Scientist: The target is a PWI domain-containing protein from sordariomyceta.

Target sequence: MASSVDAKLLKSTKFPPEFNKKVDMQKVNAEVMKKWIAGKISEILGNDDDVVIELCFNLIEGARFPDIKTMQIQLTGFLDKDTAAFCKELWSLCLSAQSNPQGVPKELLEAKKLELIQEKVCSTLTLNVLPLTVT

Starting binder: DLVDRLSVEQLERAFERLRVMFEREARERGLSSPRRRVRYIRRIFYYYRKFRREEGSVGAMKQLRRMALKAARRLGDDEALEIVRRVVNQ

This is the structural model for those sequences.
Amino acid sequence: MASSVDAKLLKSTKFPPEFNKKVDMQKVNAEVMKKWIAGKISEILGNDDDVVIELCFNLIEGARFPDIKTMQIQLTGFLDKDTAAFCKELWSLCLSAQSNPQGVPKELLEAKKLELIQEKVCSTLTLNVLPLTVT
Amino acid sequence: DLVDRLSVEQLERAFERLRVMFEREARERGLSSPRRRVRYIRRIFYYYRKFRREEGSVGAMKQLRRMALKAARRLGDDEALEIVRRVVNQ
Repeated sequence: MASSVDAKLLKSTKFPPEFNKKVDMQKVNAEVMKKWIAGKISEILGNDDDVVIELCFNLIEGARFPDIKTMQIQLTGFLDKDTAAFCKELWSLCLSAQSNPQGVPKELLEAKKLELIQEKVCSTLTLNVLPLTVT
Repeated sequence: DLVDRLSVEQLERAFERLRVMFEREARERGLSSPRRRVRYIRRIFYYYRKFRREEGSVGAMKQLRRMALKAARRLGDDEALEIVRRVVNQ
């Protein structure tokens, strides 16, 4: 239940029209989104604030159909001027993810592909270097 | 339970004492300490007091309180309770 403080904040805030679209979190890959959330919040704050990160995780996982407007109101005291942009990008990624069978936003597919390529290259280099060095 | 009845400020002080004790014991034995968990709870208390002072989102304060209680319960098994007893009796 929103308090009178939170209800007033909701009424006084302009939200992007896409916030009225629903996201079914069962169609979204939570692991991928949590990784993006942690990285983005750390970028915004300039440090790894595990309280703010965990709070965001709790908000996004707290319902099958999260209320992004309420989430933005709750995150404002932590992310301040960056909150609106963060929530807009977060919701855009969630909307993209749920229309993808893998639950991965298409915006993050290129980063995921690059990460997998890097892991494969690193694994290949390790196999080729370690046997030669140890012997 | 003693941990469940303490104020947020009392919990913060108790957990800081536990951290110091665990760090000393870990150094003597070469074990890791729950330093990260105590720092996490202290940061929750910082935000909670900030939001209360600034009349921030009540929903956020409820989340912070729930996170602090959850973290405190993870420390409040038999070992954590015994450590709290030692700290309180000093």

All structures and binding outcomes here are computed, not measured.

What does Tyr40Gln with Tyr48Gln and Phe51Leu do to predicted affinity? In the binder's second helix, Tyr40 lies against target Asp50 and Val51, Phe51 meets target Gly77 and Phe78, and Tyr48 makes no lasting contact.

Colleague: It raises predicted affinity, so this variant becomes the baseline. Gln40 hydrogen-bonds to target Glu54, Leu51 keeps only the Phe78 contact, and Gln48 stays unengaged. The new bond may help, but no substitution can be credited individually.

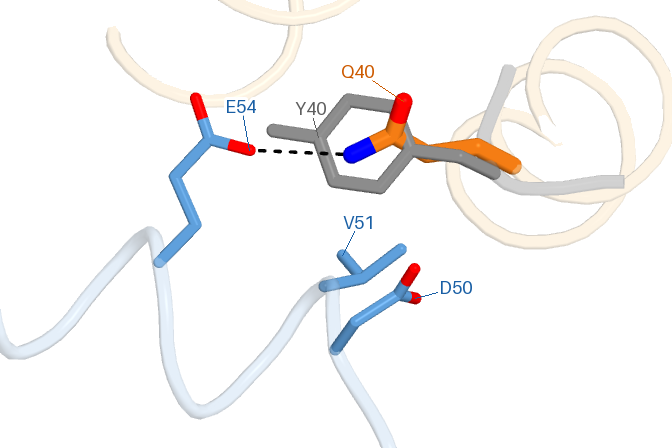
Tyr40Gln beside target Asp50, Val51 and Glu54, with the old side chain gray, the new orange and target residues blue. The close-ups each come from a single predicted structure, whose polar contacts are dashed; the text counts only contacts that most of the models share.

Scientist: Binder Arg36 forms a salt bridge with target Asp50. In the binder's loop, Gly56 grazes target Val5, while Ser57 hydrogen-bonds to target Asp6 and touches Ile73 and Gln74. Should we expect improvement from Arg36Asn, Gly56Trp and Ser57Phe?

Colleague: No, expect a steep decline. No reliable binding arrangement emerges. Losing both polar interactions while crowding the loop with aromatic rings may be responsible.

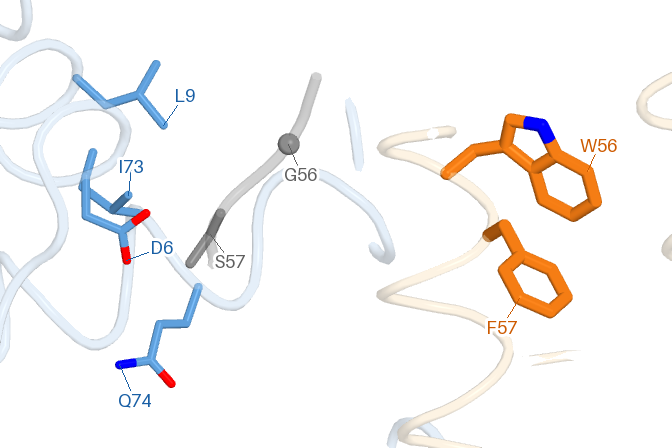
Gly56Trp and Ser57Phe overlaid on the baseline pose, with target Asp6, Leu9, Ile73 and Gln74.

Scientist: In the second helix, Arg43 pairs with target Asp49 and Asp50 and touches Val51. Binder Tyr47 hydrogen-bonds to target Asp49 and nestles against Val51, Val52 and Phe78. How does Arg43Asn with Tyr47Arg fare against the baseline?

Colleague: It fares far worse in prediction, and its placement is uncertain. Asparagine gives up the charge pairing, and arginine probably replaces a ring poorly on this hydrophobic patch.

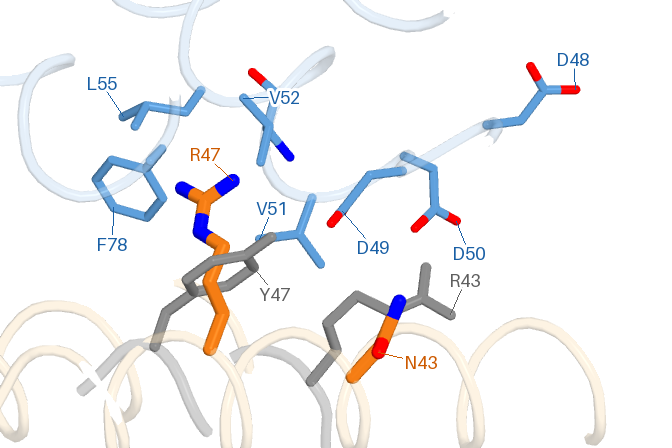
Tyr47Arg and Arg43Asn overlaid on the baseline pose, with target residues including Asp49, Asp50, Val51 and Phe78.

Scientist: Does binding get better or worse with Gln40Tyr and Gln63Arg? Gln40 bonds to target Glu54, and Gln63, in the third helix, rests on target Leu55 and Leu59.

Colleague: Much worse, the predictions say, with no dependable pose. Tyrosine at 40 was accommodated in the starting design, so suspicion falls on placing arginine's charge against the leucines.

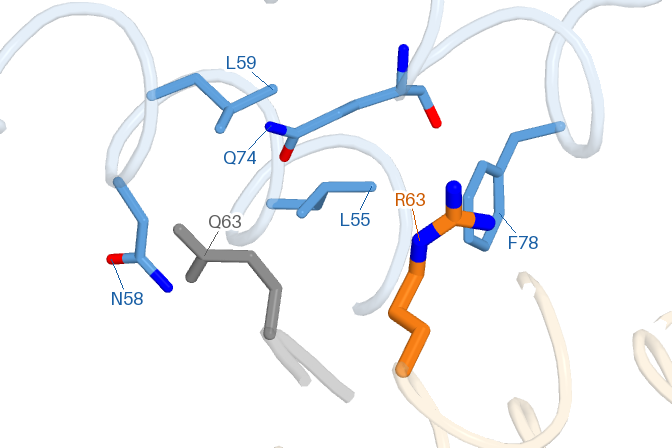
Gln63Arg overlaid on the baseline pose, with target residues including Leu55, Asn58 and Leu59.

Scientist: What do Asp4Ser, in a loop, and Glu12Tyr, in the first helix, do to affinity? Neither original residue consistently touches the target.

Colleague: They lower predicted affinity sharply. The binder shifts position, yet neither replacement engages the target, so the contacts leave the decline unexplained.

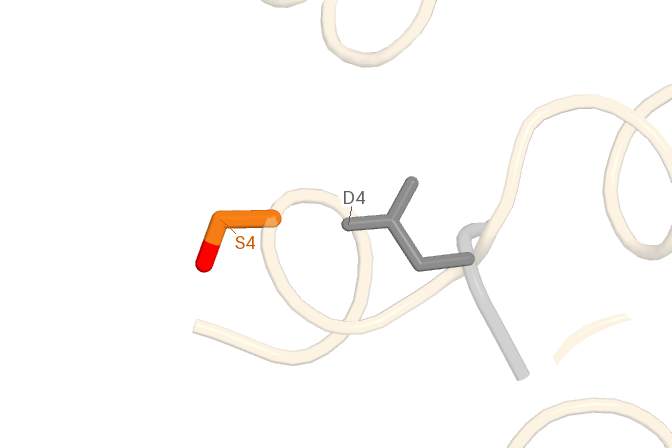
Asp4Ser, with the earlier binder overlaid on the new pose and no target residue nearby.

Scientist: Binder Tyr47 spans target Asp49 and the hydrophobic patch, while Met67, in the third helix, meets target Val51, Glu54 and Leu55. Should Tyr47Asp with Met67Phe improve things?

Colleague: No, expect a large decline, without a trustworthy pose. Aspartate may repel target Asp49, and rigid phenylalanine may fit poorly where methionine can bend.

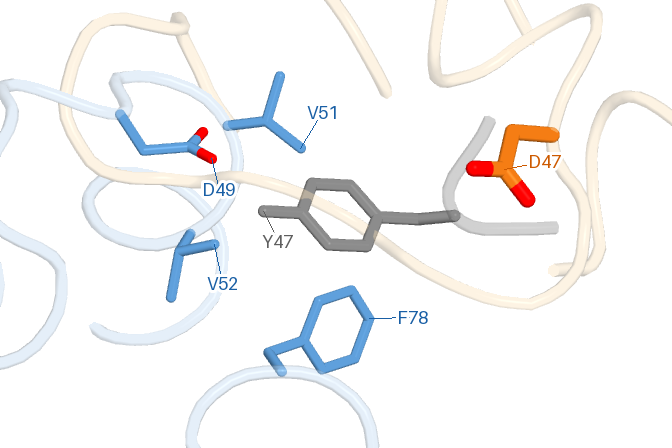
Tyr47Asp overlaid on the baseline pose, with target Asp49, Val51, Val52 and Phe78.

Scientist: How does Val20Glu with Arg65Leu fare? These positions, in the binder's first and third helices, lack steady target contacts.

Colleague: It is predicted to fare better and becomes the baseline. Neither new residue engages the target either. An effect on the binder's own fold is possible, but the contacts offer no explanation.

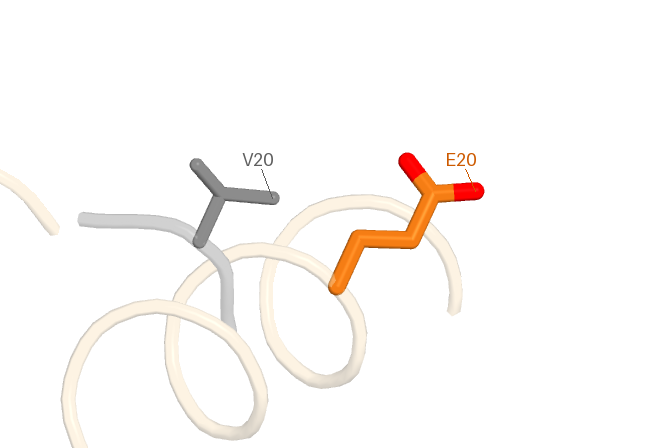
Val20Glu, with the earlier binder overlaid on the new pose and no target residue nearby.

Scientist: Binder Gln40 bonds to target Glu54, and Gly56 brushes target Val5 and Leu9. Is binding better or worse with Gln40Tyr and Gly56Leu?

Colleague: Worse, as modelled. Tyr40 keeps the bond and adds target Asp50 and Val51, while Leu56 makes only glancing contacts. However, binder Val58 loses target Val5, and binder Lys70 loses its salt bridge to target Glu54. Those indirect losses may outweigh the added packing.

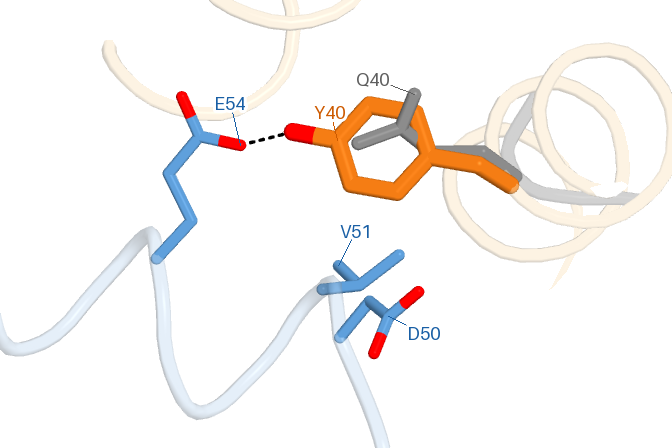
Gln40Tyr beside target Asp50, Val51 and Glu54.

Scientist: What does Gly56Leu do to affinity alongside Arg49Glu? The glycine only skims the target, and Arg49, in the second helix, has no regular partner there.

Colleague: Nothing meaningful; predicted affinity holds steady, and the baseline stays. Glu49 is unengaged and Leu56 merely grazes target Val5, Leu9, Thr76 and Gly77, probably burying too little surface to help.

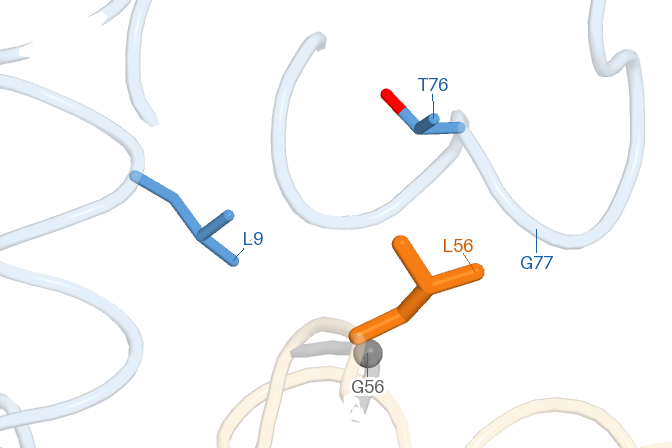
Gly56Leu beside target Leu9, Thr76 and Gly77.

Scientist: Should we expect improvement from Tyr47Asp with Leu51Tyr? Both original residues touch target Phe78, and Tyr47 also reaches target Asp49, Val51 and Val52.

Colleague: No, expect a severe decline. Asp47 retains only Phe78, which binder Ala60 no longer touches. Tyr51 meets target Gly77 and Phe78 and bonds to the backbone of Gln74, apparently too little to replace the ring at 47.

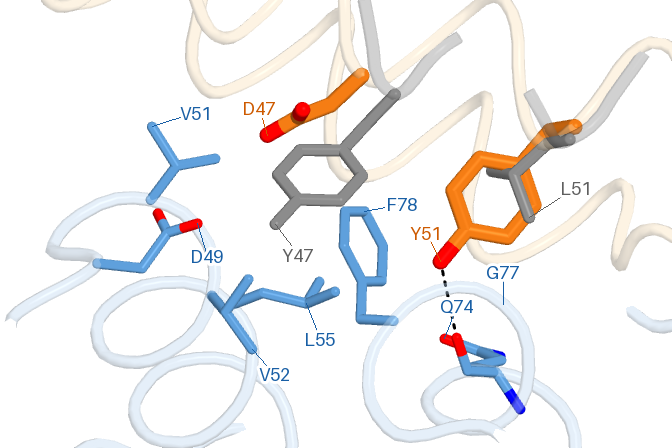
Tyr47Asp and Leu51Tyr, with target residues including Asp49, Val51, Gln74 and Phe78.

Scientist: In the third helix, Val58 touches target Ser3 and Val5 and bonds through its backbone to Asp6. Binder Leu64 contacts target Phe78. How does Val58Arg with Leu64Ser fare?

Colleague: Far worse in the predictions, which cannot place it reliably. Exchanging hydrophobic side chains for charged or small polar ones plausibly undermines packing.

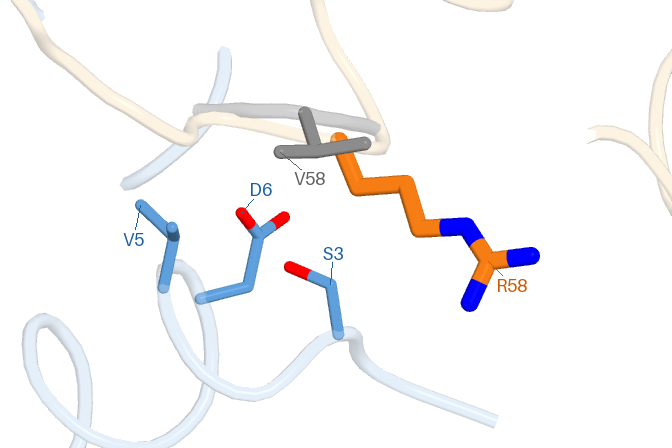
Val58Arg overlaid on the baseline pose, with target Ser3, Val5 and Asp6.

Scientist: Binder Arg43 pairs with target Asp49 and touches Val51, while the binder's own Glu54 sits near the like-charged target Asp80. Is binding better or worse with Arg43Tyr and Glu54Pro?

Colleague: Worse is the prediction. Tyr43 preserves the packing but loses the salt bridge, and Pro54 grazes target Val5. The missing charge pair, or proline disturbing the second helix, may cancel any relief from repulsion and more.

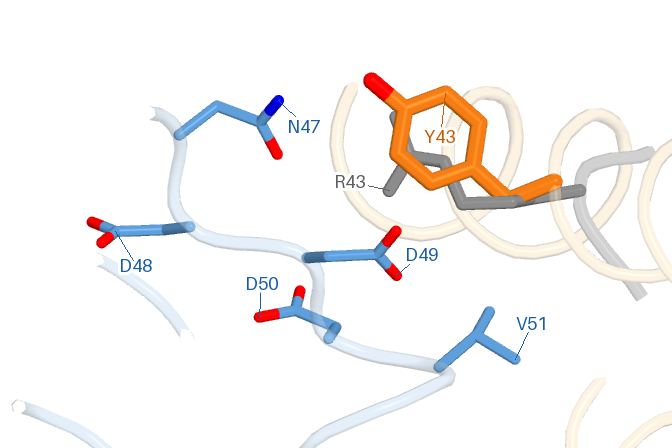
Arg43Tyr beside target Asn47, Asp48, Asp49, Asp50 and Val51.

Scientist: What do Gln40Tyr, Arg49Glu and Leu51Phe do to affinity? Gln40 bonds to target Glu54, Leu51 touches target Phe78, and Arg49 is unengaged.

Colleague: Predicted affinity holds steady, so the baseline stands. Tyr40 keeps the bond and adds target Asp50 and Val51, Phe51 adds target Gly77, and Glu49 stays free. Binder Leu64 gains target Leu55 as Ala60 loses target Phe78. The original rings seem acceptable in this combination.

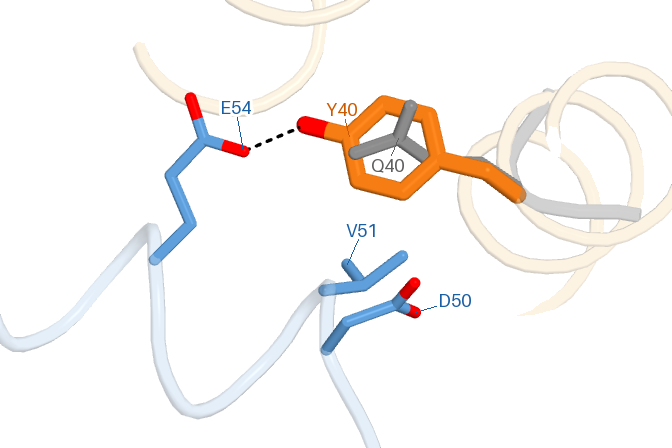
Gln40Tyr with target Asp50, Val51 and Glu54.

Scientist: Binder loop residue Glu55 brushes target Val5, Ala60 sits against target Gln74 and Phe78, and Leu64 shares that Phe78. Should Glu55Lys, Ala60Lys and Leu64Phe improve the binder?

Colleague: No, expect a major decline, with no convincing pose. Larger side chains at 60 and 64 may overcrowd target Phe78, though the substitutions' effects cannot be separated.

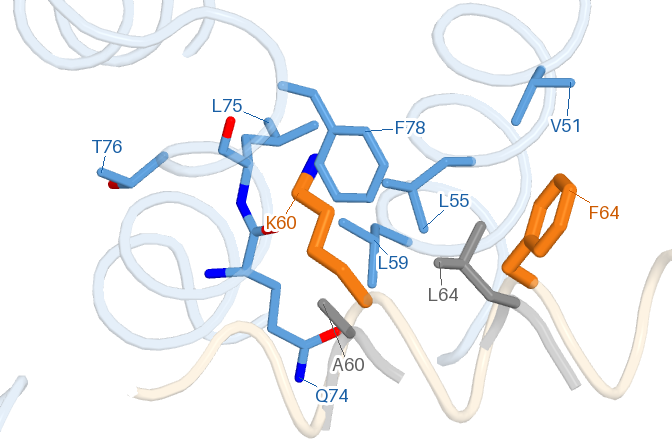
Ala60Lys and Leu64Phe overlaid on the baseline pose, with target residues including Leu55, Gln74 and Phe78.

Scientist: How does Tyr47Asn with Val58Lys fare? Tyr47 covers target Asp49 and the hydrophobic patch, and Val58 meets target Ser3, Val5 and Asp6.

Colleague: It is predicted to fare much worse, and its binding geometry is unresolved. Asparagine probably cannot cover the ring's footprint, while lysine brings charge to a snug packing site.

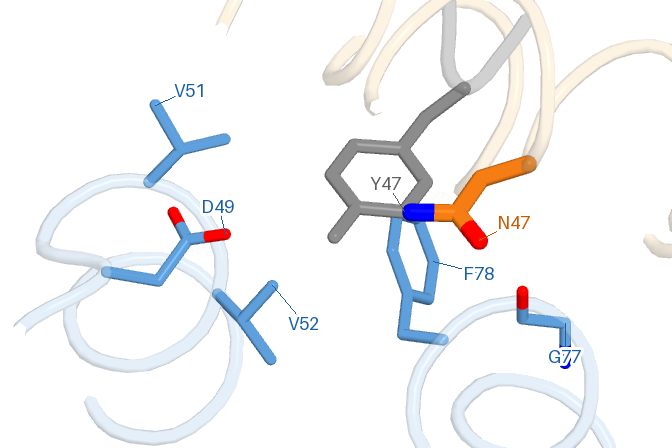
Tyr47Asn with target Asp49, Val51, Val52, Gly77 and Phe78.

Scientist: Does binding get better or worse with Glu12Asp and Gly56Leu? Glu12 has no lasting target contact, and Gly56 skims target Val5 and Leu9.

Colleague: Most likely neither, by prediction, so the baseline remains. Asp12 stays unengaged, Leu56 again makes only light contacts, and binder Arg43 loses target Val51. Leucine at 56 appears to offer little.

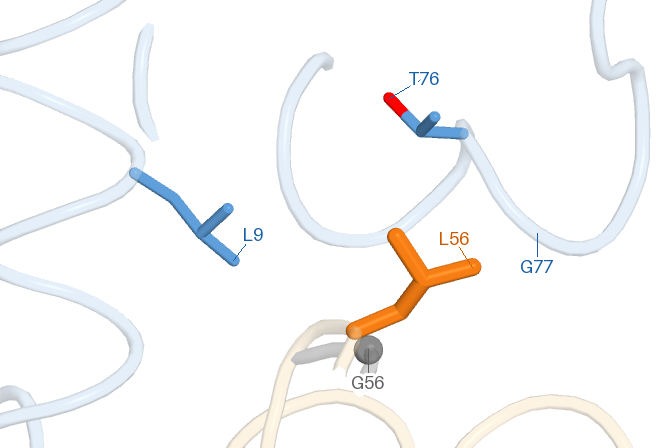
Gly56Leu with target Leu9, Thr76 and Gly77.

Scientist: Which design is best overall?

Colleague: The one carrying Val20Glu, Tyr40Gln, Tyr48Gln, Phe51Leu and Arg65Leu. It is predicted to bind far better than the start, with a confidently modelled interface.

Final sequence: DLVDRLSVEQLERAFERLREMFEREARERGLSSPRRRVRQIRRIFYYQRKLRREEGSVGAMKQLLRMALKAARRLGDDEALEIVRRVVNQ

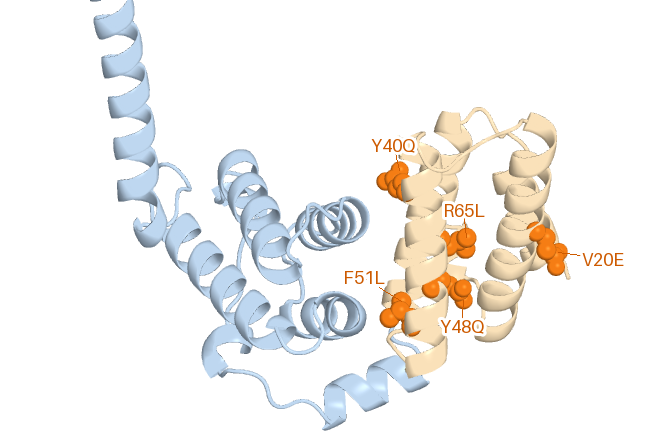
The final complex, with the target pale blue, the binder pale orange and side chains differing from the start as orange spheres.

Scientist: What does this target want from a binder?

Colleague: The predictions favor close packing over target Val51, Leu55 and Phe78, bordered by polar partners. Binder Tyr47 appears central, covering the patch while bonding to target Asp49. Every variant replacing it does far worse, although each carries another substitution. Around it, the favored binder has hydrophobic Ile44, Val58, Leu64 and Met67, small Ala60, neutral Gln63, and leucine or phenylalanine at 51.

At the acidic rim, binder Arg36, Arg43, Lys50 and Lys70 pair with target Asp50, Asp49, Asp80 and Glu54, respectively. Glutamine or tyrosine at binder position 40 can also bond to that Glu54. Target Asp6 is held by binder Ser57 and the backbone of Val58 and Gly59.

The predictions disfavor combinations that remove those salt bridges, put charge at 47, 58, 60 or 63, or introduce aromatic bulk at 56, 57, 64 or 67. Positions outside the interface also deserve care, since substitutions there can move predicted binding either way.